# Reading the interface between a minibinder and a cyclin-dependent kinase regulatory subunit

The target is a eukaryotic cyclin-dependent kinases regulatory subunit.

Target sequence: MSADQIQYSEKYFDAVYEYRHVILPAELTKLVPKSHLMTETEWRNLGVQQSPGWVHYMMHAPEPHVILFRRPRTDLPDPASTTSAAASGTSNNPDASKITNNVSVQG

Starting minibinder sequence: GPPKELTDLTAEEWIRLLEKVAEKHPEYKEKAEKAIEALRKYPGNPFETVLMAMASVGTIKASNRMMRLLKEQLEKEQNQ

Predicted complex (target, then binder):
Amino acid sequence: MSADQIQYSEKYFDAVYEYRHVILPAELTKLVPKSHLMTETEWRNLGVQQSPGWVHYMMHAPEPHVILFRRPRTDLPDPASTTSAAASGTSNNPDASKITNNVSVQG
Amino acid sequence: GPPKELTDLTAEEWIRLLEKVAEKHPEYKEKAEKAIEALRKYPGNPFETVLMAMASVGTIKASNRMMRLLKEQLEKEQNQ
Repeated sequence: MSADQIQYSEKYFDAVYEYRHVILPAELTKLVPKSHLMTETEWRNLGVQQSPGWVHYMMHAPEPHVILFRRPRTDLPDPASTTSAAASGTSNNPDASKITNNVSVQG
Repeated sequence: GPPKELTDLTAEEWIRLLEKVAEKHPEYKEKAEKAIEALRKYPGNPFETVLMAMASVGTIKASNRMMRLLKEQLEKEQNQ
């Protein structure tokens, strides 16, 4: 199945959104609609495997094998429903640990 | 206020950033040239234009690393 050949980028961030792109193999690229942005069902049917909430938001790509996704950031506490809201209970996030990857970045 | 993000850059700012990273990292020169060409040709959103153009050349690992280098360069210029 060509889905094993789908490549997934790291996430990129601005203040509001996180972004990711995927690169499709040629066989799957042929199945990408050229006239509309894909729904979650459609890109899952191509074999893209990622958590819910990603939105295919870019259409006029001269590179049909590159699919751009974005969603609201998931790496920040929700200020309306977490400890920053003060009316909510305590955070249940065990973030006393450092969230540092051990992988060295060649730069 | 918050520092400028890659998503906030104009096409001219992107071109300068891409040139700087490509000069420091010659292995990414082809990706940078593709992105600069696309920025001059297409008047749309610069961030998305750069992503699409860079992904057309090389591997996703190379695209990931180049995006990281671009972000690091932007942050360095803002932090002094």

All structures and outcomes here are computed predictions, and none has been measured in an experiment.

## The patch around target Tyr12 and Tyr19

How would serine in place of the binder's Thr7, together with tryptophan in place of Phe47, change the interaction with the target?

Prediction: It would strengthen it. On binder helix 3, Phe47 rests against target Tyr19, while the broader tryptophan also reaches Tyr12, Phe13 and Asp14. In the binder loop, Ser7 still touches target Asp14 but lacks threonine's hydrogen bond to it and contact with Tyr19. The binder also shifts: its Glu48 trades a hydrogen bond to target Tyr57 for one to Tyr19 and a salt bridge with Arg70. The larger ring may bury more surface, but neither mutation is tested alone. This candidate becomes the baseline, the best design so far, on which further mutations are made.

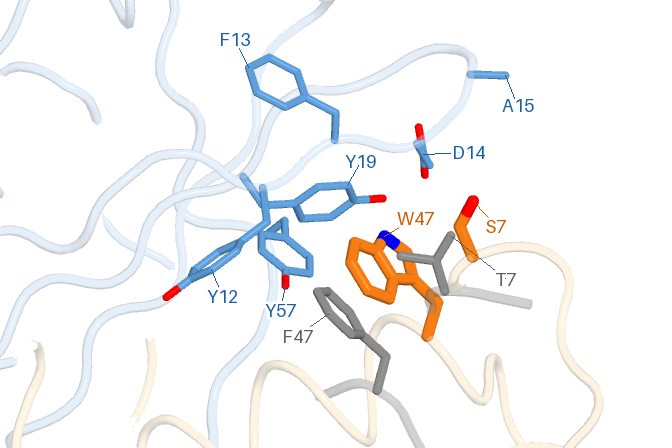
Tryptophan in place of Phe47 and serine in place of Thr7, with old side chains gray, new ones orange, and target residues including Tyr12, Asp14 and Tyr19 blue. Here and below, any dashes link polar atoms that lie close in one sampled model; only those that persist from model to model count as bonds in the text.

Would a candidate with phenylalanine in place of Met67 be preferred over the baseline for engaging the target?

Prediction: No, the baseline is expected to bind far better. Met67, on binder helix 4, lies against target Tyr12. With phenylalanine, the binder cannot be placed reliably, so its contacts are unknown. A rigid ring may not fit where a flexible methionine does.

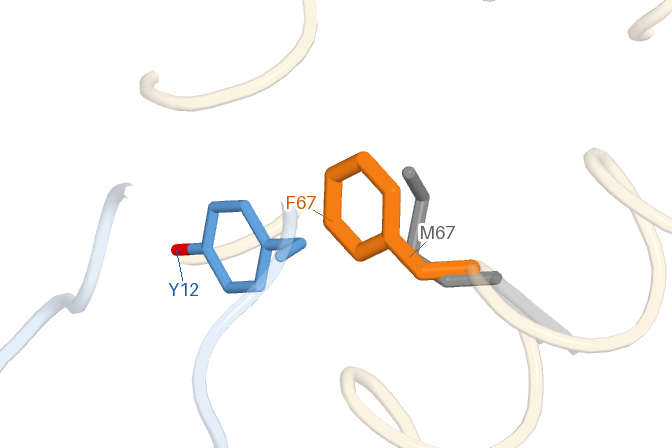
Phenylalanine in place of Met67, with target Tyr12.

## The binder's loops and helix 3

Tighter or looser binding with lysine in place of Asn45?

Prediction: Tighter. Asn45, in a binder loop, has no lasting contact with the target, whereas lysine reaches target Met58, plausibly using the hydrocarbon part of its long side chain. The binder shifts again, bringing its Glu5 against target Asp14 and restoring the hydrogen bond from Ser7, while its Trp47 leaves Asp14 and its Glu48 leaves Tyr19. The gain may therefore be spread across the interface. Lys45 joins the baseline.

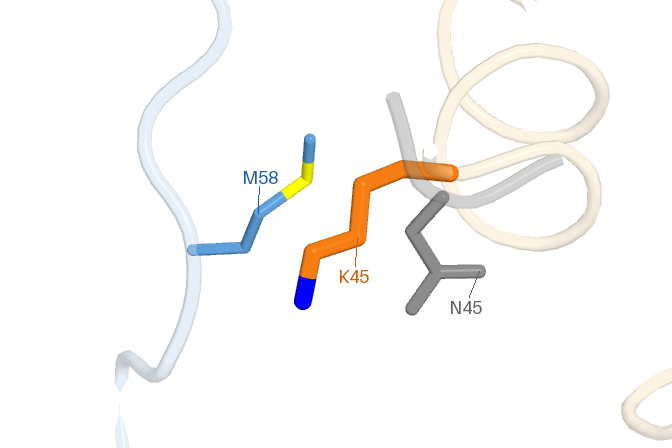
Lysine in place of Asn45 beside target Met58, with the old binder laid onto the new pose.

What happens to binding if we introduce tyrosine in place of Leu51?

Prediction: Binding decreases sharply. In the current baseline, Leu51 on binder helix 3 touches target Tyr12 and Leu68. No trustworthy arrangement of the complex emerges with tyrosine. Perhaps this nonpolar spot has too little room for the ring or no partner for its hydroxyl. Leucine stays.

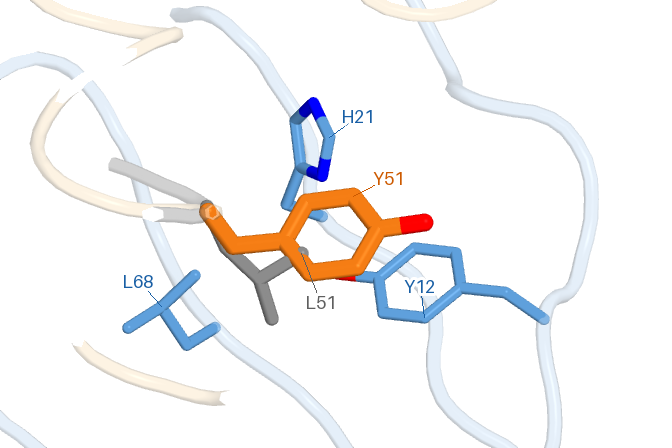
Tyrosine in place of Leu51, with target Tyr12, His21 and Leu68.

Suppose lysine were present in place of Glu5. Would this become a poorer binder of the target?

Prediction: Yes, a much poorer one. Glu5, in a binder loop, sits against target Asp14. Lysine loses that contact, and the hydrogen bond from binder Ser7 to Asp14 goes too. Charge alone would favor lysine near an aspartate, so the cost may lie in how the loop is seated. The mutation is dropped.

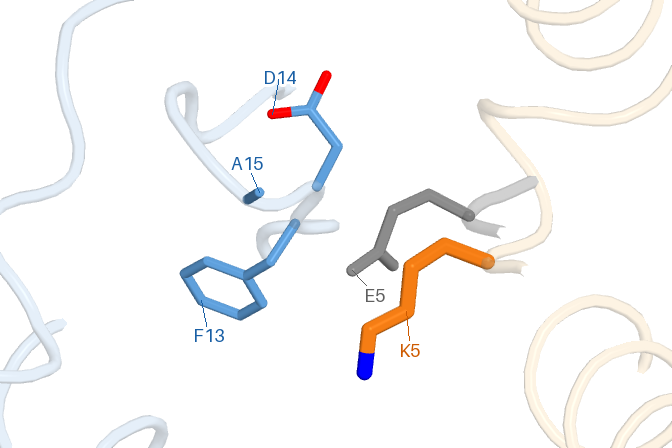
Lysine in place of Glu5, with target Phe13, Asp14 and Ala15.

Is the candidate with serine in place of Glu5 predicted to be the better binder?

Prediction: No, it is comparable. Serine touches target Asp14 as glutamate does. Read alongside the lysine result, this suggests that keeping the loop against the target matters more than having a long or acidic side chain here. The baseline keeps Glu5.

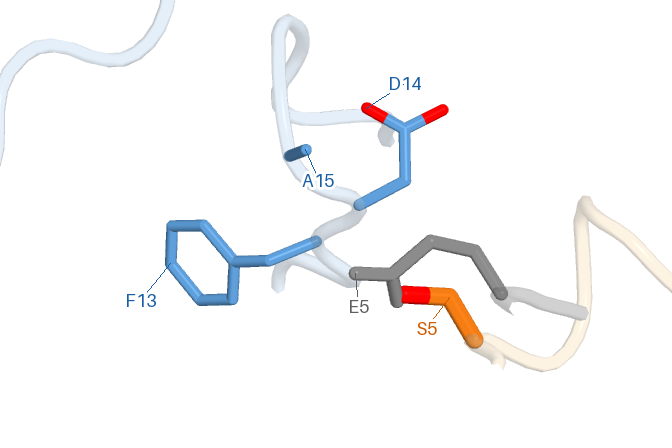
Serine in place of Glu5, with target Phe13, Asp14 and Ala15.

How would threonine in place of Ala55, with asparagine in place of Ser56, change the interaction?

Prediction: It would weaken it greatly. On binder helix 3, Ala55 meets the target strand residues His21 and Val66. Threonine keeps these, adding a hydrogen bond to His21 and a contact with Ile23. Binder Asn56 stays against target Glu63, like serine, and forms hydrogen bonds to it and to His65. These apparent gains do not explain the loss, and neither mutation can be blamed separately. Both are discarded.

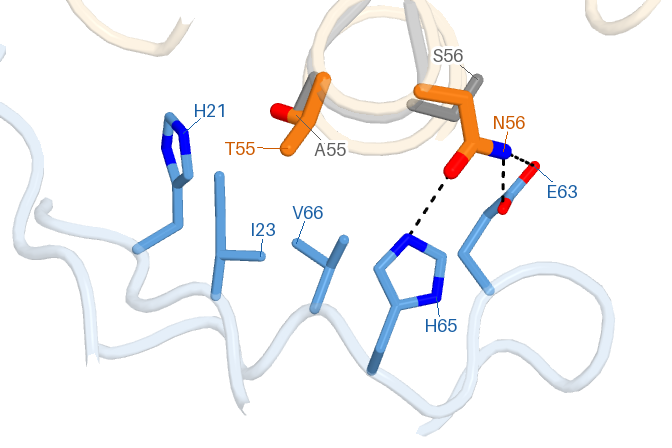
Threonine in place of Ala55 and asparagine in place of Ser56 near target His21, Ile23, Glu63, His65 and Val66, with the old binder laid onto the new pose.

## Binder helix 4 and the Tyr42 loop

Would a candidate with glutamine in place of Tyr42, serine in place of Arg68 and arginine in place of Lys71 be preferred over the baseline?

Prediction: No, the baseline is modelled to bind far better. Binder Tyr42 leans on target His60 and Pro62, and binder Arg68 forms a salt bridge with target Glu10. Neither replacement holds on to the target. Arg71, like the lysine, only grazes target Phe13. Losing an aromatic contact and a charge pair could well be costly, though the share of each is unknown. The baseline stands.

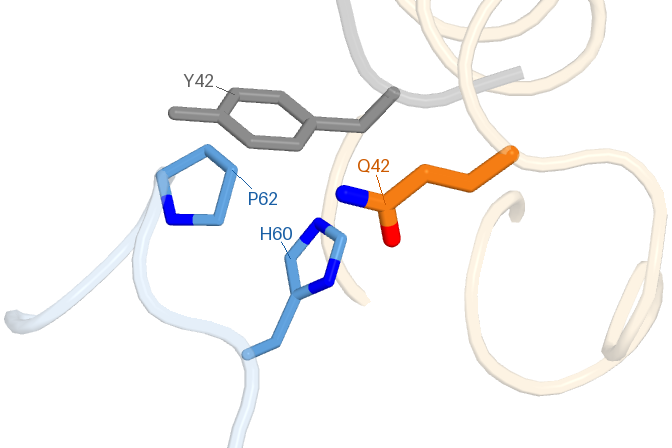
Glutamine in place of Tyr42, with target His60 and Pro62.

Tighter or looser binding with tyrosine in place of Lys71?

Prediction: Neither, really. Where lysine on binder helix 4 just brushes target Phe13, tyrosine forms a hydrogen bond to that residue's backbone and lies against target Tyr12. The new contacts may only repay the cost of displacing water and fixing the ring in place. Lys71 remains.

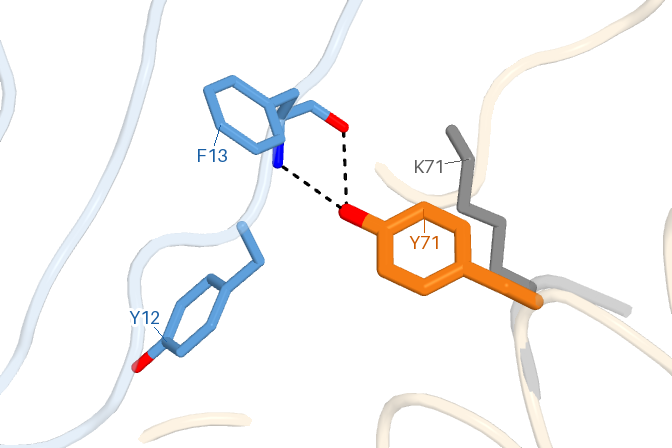
Tyrosine in place of Lys71, with target Tyr12 and Phe13.

## The surface around target Met58

What happens to binding with tyrosine in place of Met52?

Prediction: Binding increases. Met52, on binder helix 3, touches target His60, Glu63 and Val66. Tyrosine preserves those contacts, extends to Met58 and Leu68, and makes a hydrogen bond to the backbone of Met58. This site appears to offer both nonpolar surface for the ring and a partner for the hydroxyl. Tyr52 enters the baseline.

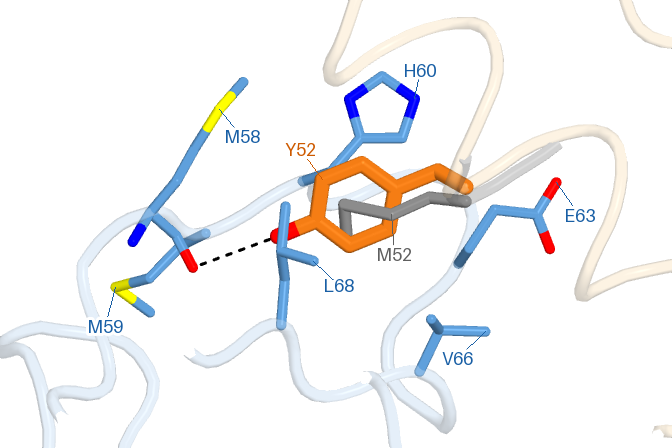
Tyrosine in place of Met52, with target Met58, His60, Glu63, Val66 and Leu68.

Suppose tryptophan stood in place of Glu48. Would the binder become a poorer one?

Prediction: Yes, far poorer. Glu48, on binder helix 3, forms a hydrogen bond to target Tyr57 and lies along Tyr57, Met58 and Leu68. Tryptophan still touches Tyr57 and Met58 but loses the hydrogen bond and Leu68, and binder Lys45 comes away from Met58. The bulky ring probably disturbs its neighbors as well as removing a useful hydrogen-bond acceptor. Glutamate is retained.

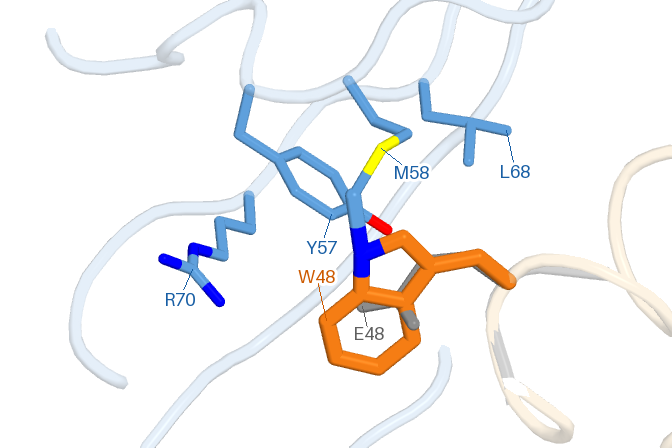
Tryptophan in place of Glu48, with target Tyr57, Met58, Leu68 and Arg70.

## The binder's loops and the surface near target Gln7

Is the candidate with aspartate in place of Thr59 predicted to be the better binder?

Prediction: No, it is worse. Neither side chain at this binder loop position keeps in contact with the target, and the only gain is binder Ile60 touching target Ile23. The contacts leave the decline unexplained, and the baseline is unchanged.

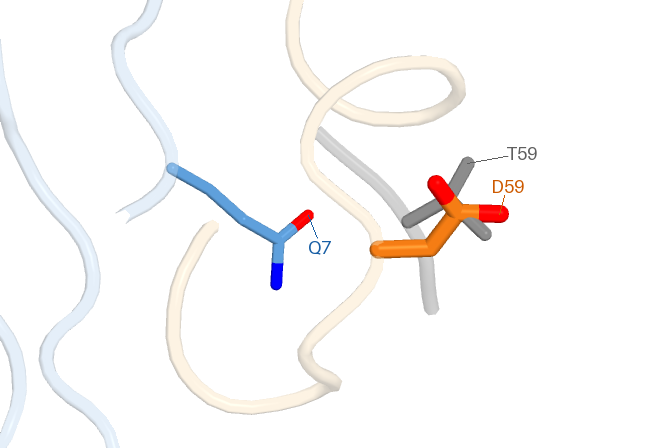
Aspartate in place of Thr59, with target Gln7.

How would glutamate in place of Asp8, serine in place of Ala55 and aspartate in place of Thr59 together change the interaction?

Prediction: They likely wouldn't change its strength. Binder Ser55 turns alanine's contact with target His21 into a hydrogen bond, keeps Val66 and adds Ile23. In the binder loops, Glu8 skims target Asp14 and Ala15, and Asp59 skims Gln7, where the original residues have no stable contact. Binder Ile60 gains a backbone hydrogen bond to target Gln7, while binder Leu51 leaves target Tyr12. Gains and costs may cancel, and the candidate is set aside.

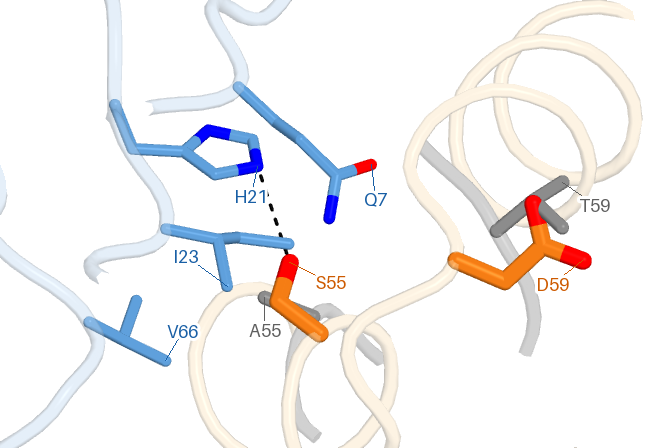
Serine in place of Ala55 and aspartate in place of Thr59, with target Gln7, His21, Ile23 and Val66.

Would a candidate with serine in place of Glu5, serine in place of Ala55 and aspartate in place of Thr59 be preferred over the baseline?

Prediction: Yes, it is expected to bind better. The hydrogen bonds from binder Ser55 to target His21 and from the binder's Ile60 backbone to target Gln7 appear again. Binder Ser5 keeps the contact with target Asp14, although binder Asp8 now lies near that like charge.

Alone, Ser5 is neutral on an earlier baseline and Asp59 is unfavorable, while Ser55 is never isolated. The previous candidate differs only at positions 5 and 8, so the benefit seems to depend on the combination, including that loop. All three mutations are carried forward.

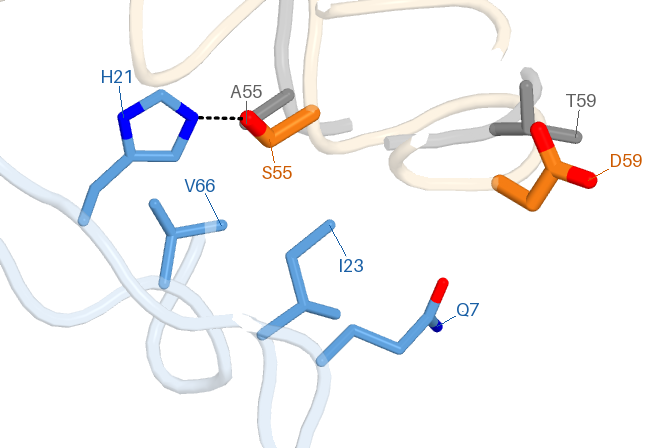
Serine in place of Ala55 and aspartate in place of Thr59 in this candidate, with target Gln7, His21, Ile23 and Val66.

Tighter or looser binding with valine in place of Lys45?

Prediction: Much looser. Binder Lys45 rests on target Met58, while valine, like the original asparagine, finds no lasting contact. Valine is nonpolar but short, which suggests that reach matters at this loop position. Lysine stays.

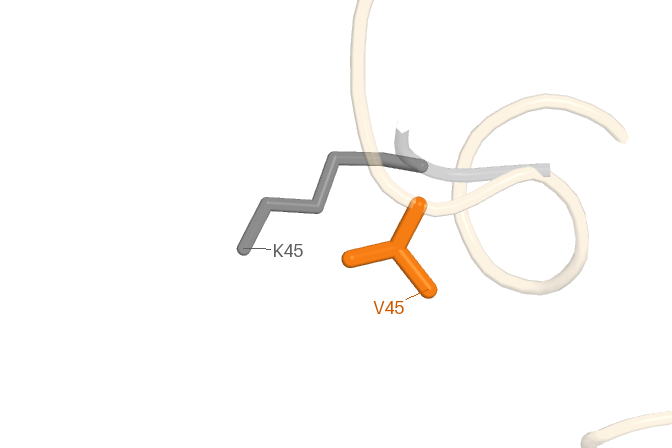
Valine in place of Lys45, with the old binder laid onto the new pose and no target residue close enough to be drawn.

What happens to binding if proline goes in place of Ile60?

Prediction: Binding decreases steeply. Ile60, on binder helix 4, nestles against target Gln7, Tyr8, Ser9 and Ile23, with a backbone hydrogen bond to Gln7. Proline merely touches Gln7, and binder Ser55 loses target Ile23 too. Proline has neither a backbone NH nor isoleucine's reach, which could account for the lost bond and packing. It is not kept.

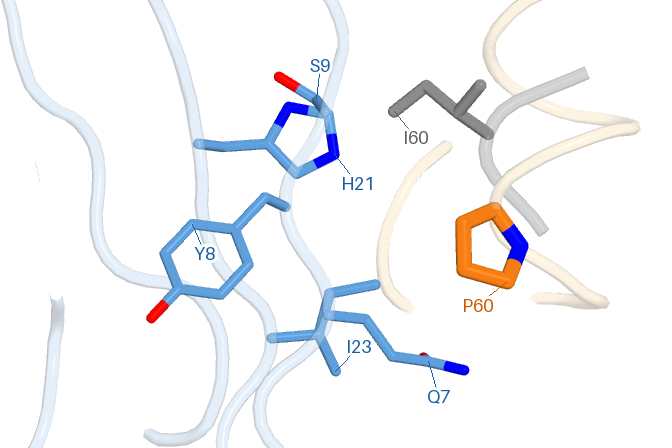
Proline in place of Ile60, with target Gln7, Tyr8, Ser9, His21 and Ile23.

## The whole interface

The best design overall is predicted to bind far better than the start, with a confidently modelled interface. It carries serine in place of each of Glu5, Thr7 and Ala55, lysine in place of Asn45, tryptophan in place of Phe47, tyrosine in place of Met52 and aspartate in place of Thr59.

Final sequence: GPPKSLSDLTAEEWIRLLEKVAEKHPEYKEKAEKAIEALRKYPGKPWETVLYAMSSVGDIKASNRMMRLLKEQLEKEQNQ

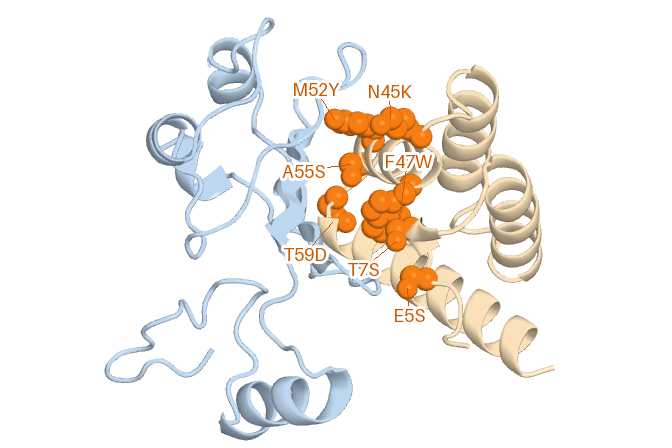
The whole final complex, with the target pale blue, the binder pale orange and side chains that differ from the start as orange spheres.

What, then, does this target want from a binder? On binder helix 3, the predictions favor tyrosine at 52 to cover the target surface from Met58 to Leu68, glutamate at 48 to bond with target Tyr57, and leucine at 51 against target Leu68. Tryptophan at 47, over target Tyr12 and Tyr19, and serine at 55, bonded to target His21, are supported only as parts of combinations.

On binder helix 4, they favor a branched nonpolar isoleucine at 60 and a flexible methionine at 67. In the binder loops, they favor a long side chain at 45 to reach target Met58, and residues at 5 and 7, such as serine, that stay against target Asp14. The binder's aromatic Tyr42 and salt-bridging Arg68 look worth keeping, though they are only tested together.

The predictions argue against lysine at binder position 5, valine at 45, tryptophan at 48, tyrosine at 51, proline at 60 and phenylalanine at 67, as well as Thr55 paired with Asn56 and Asp59 on its own. They reward larger rings only at particular sites, and extra hydrogen bonds alone do not ensure better predicted binding.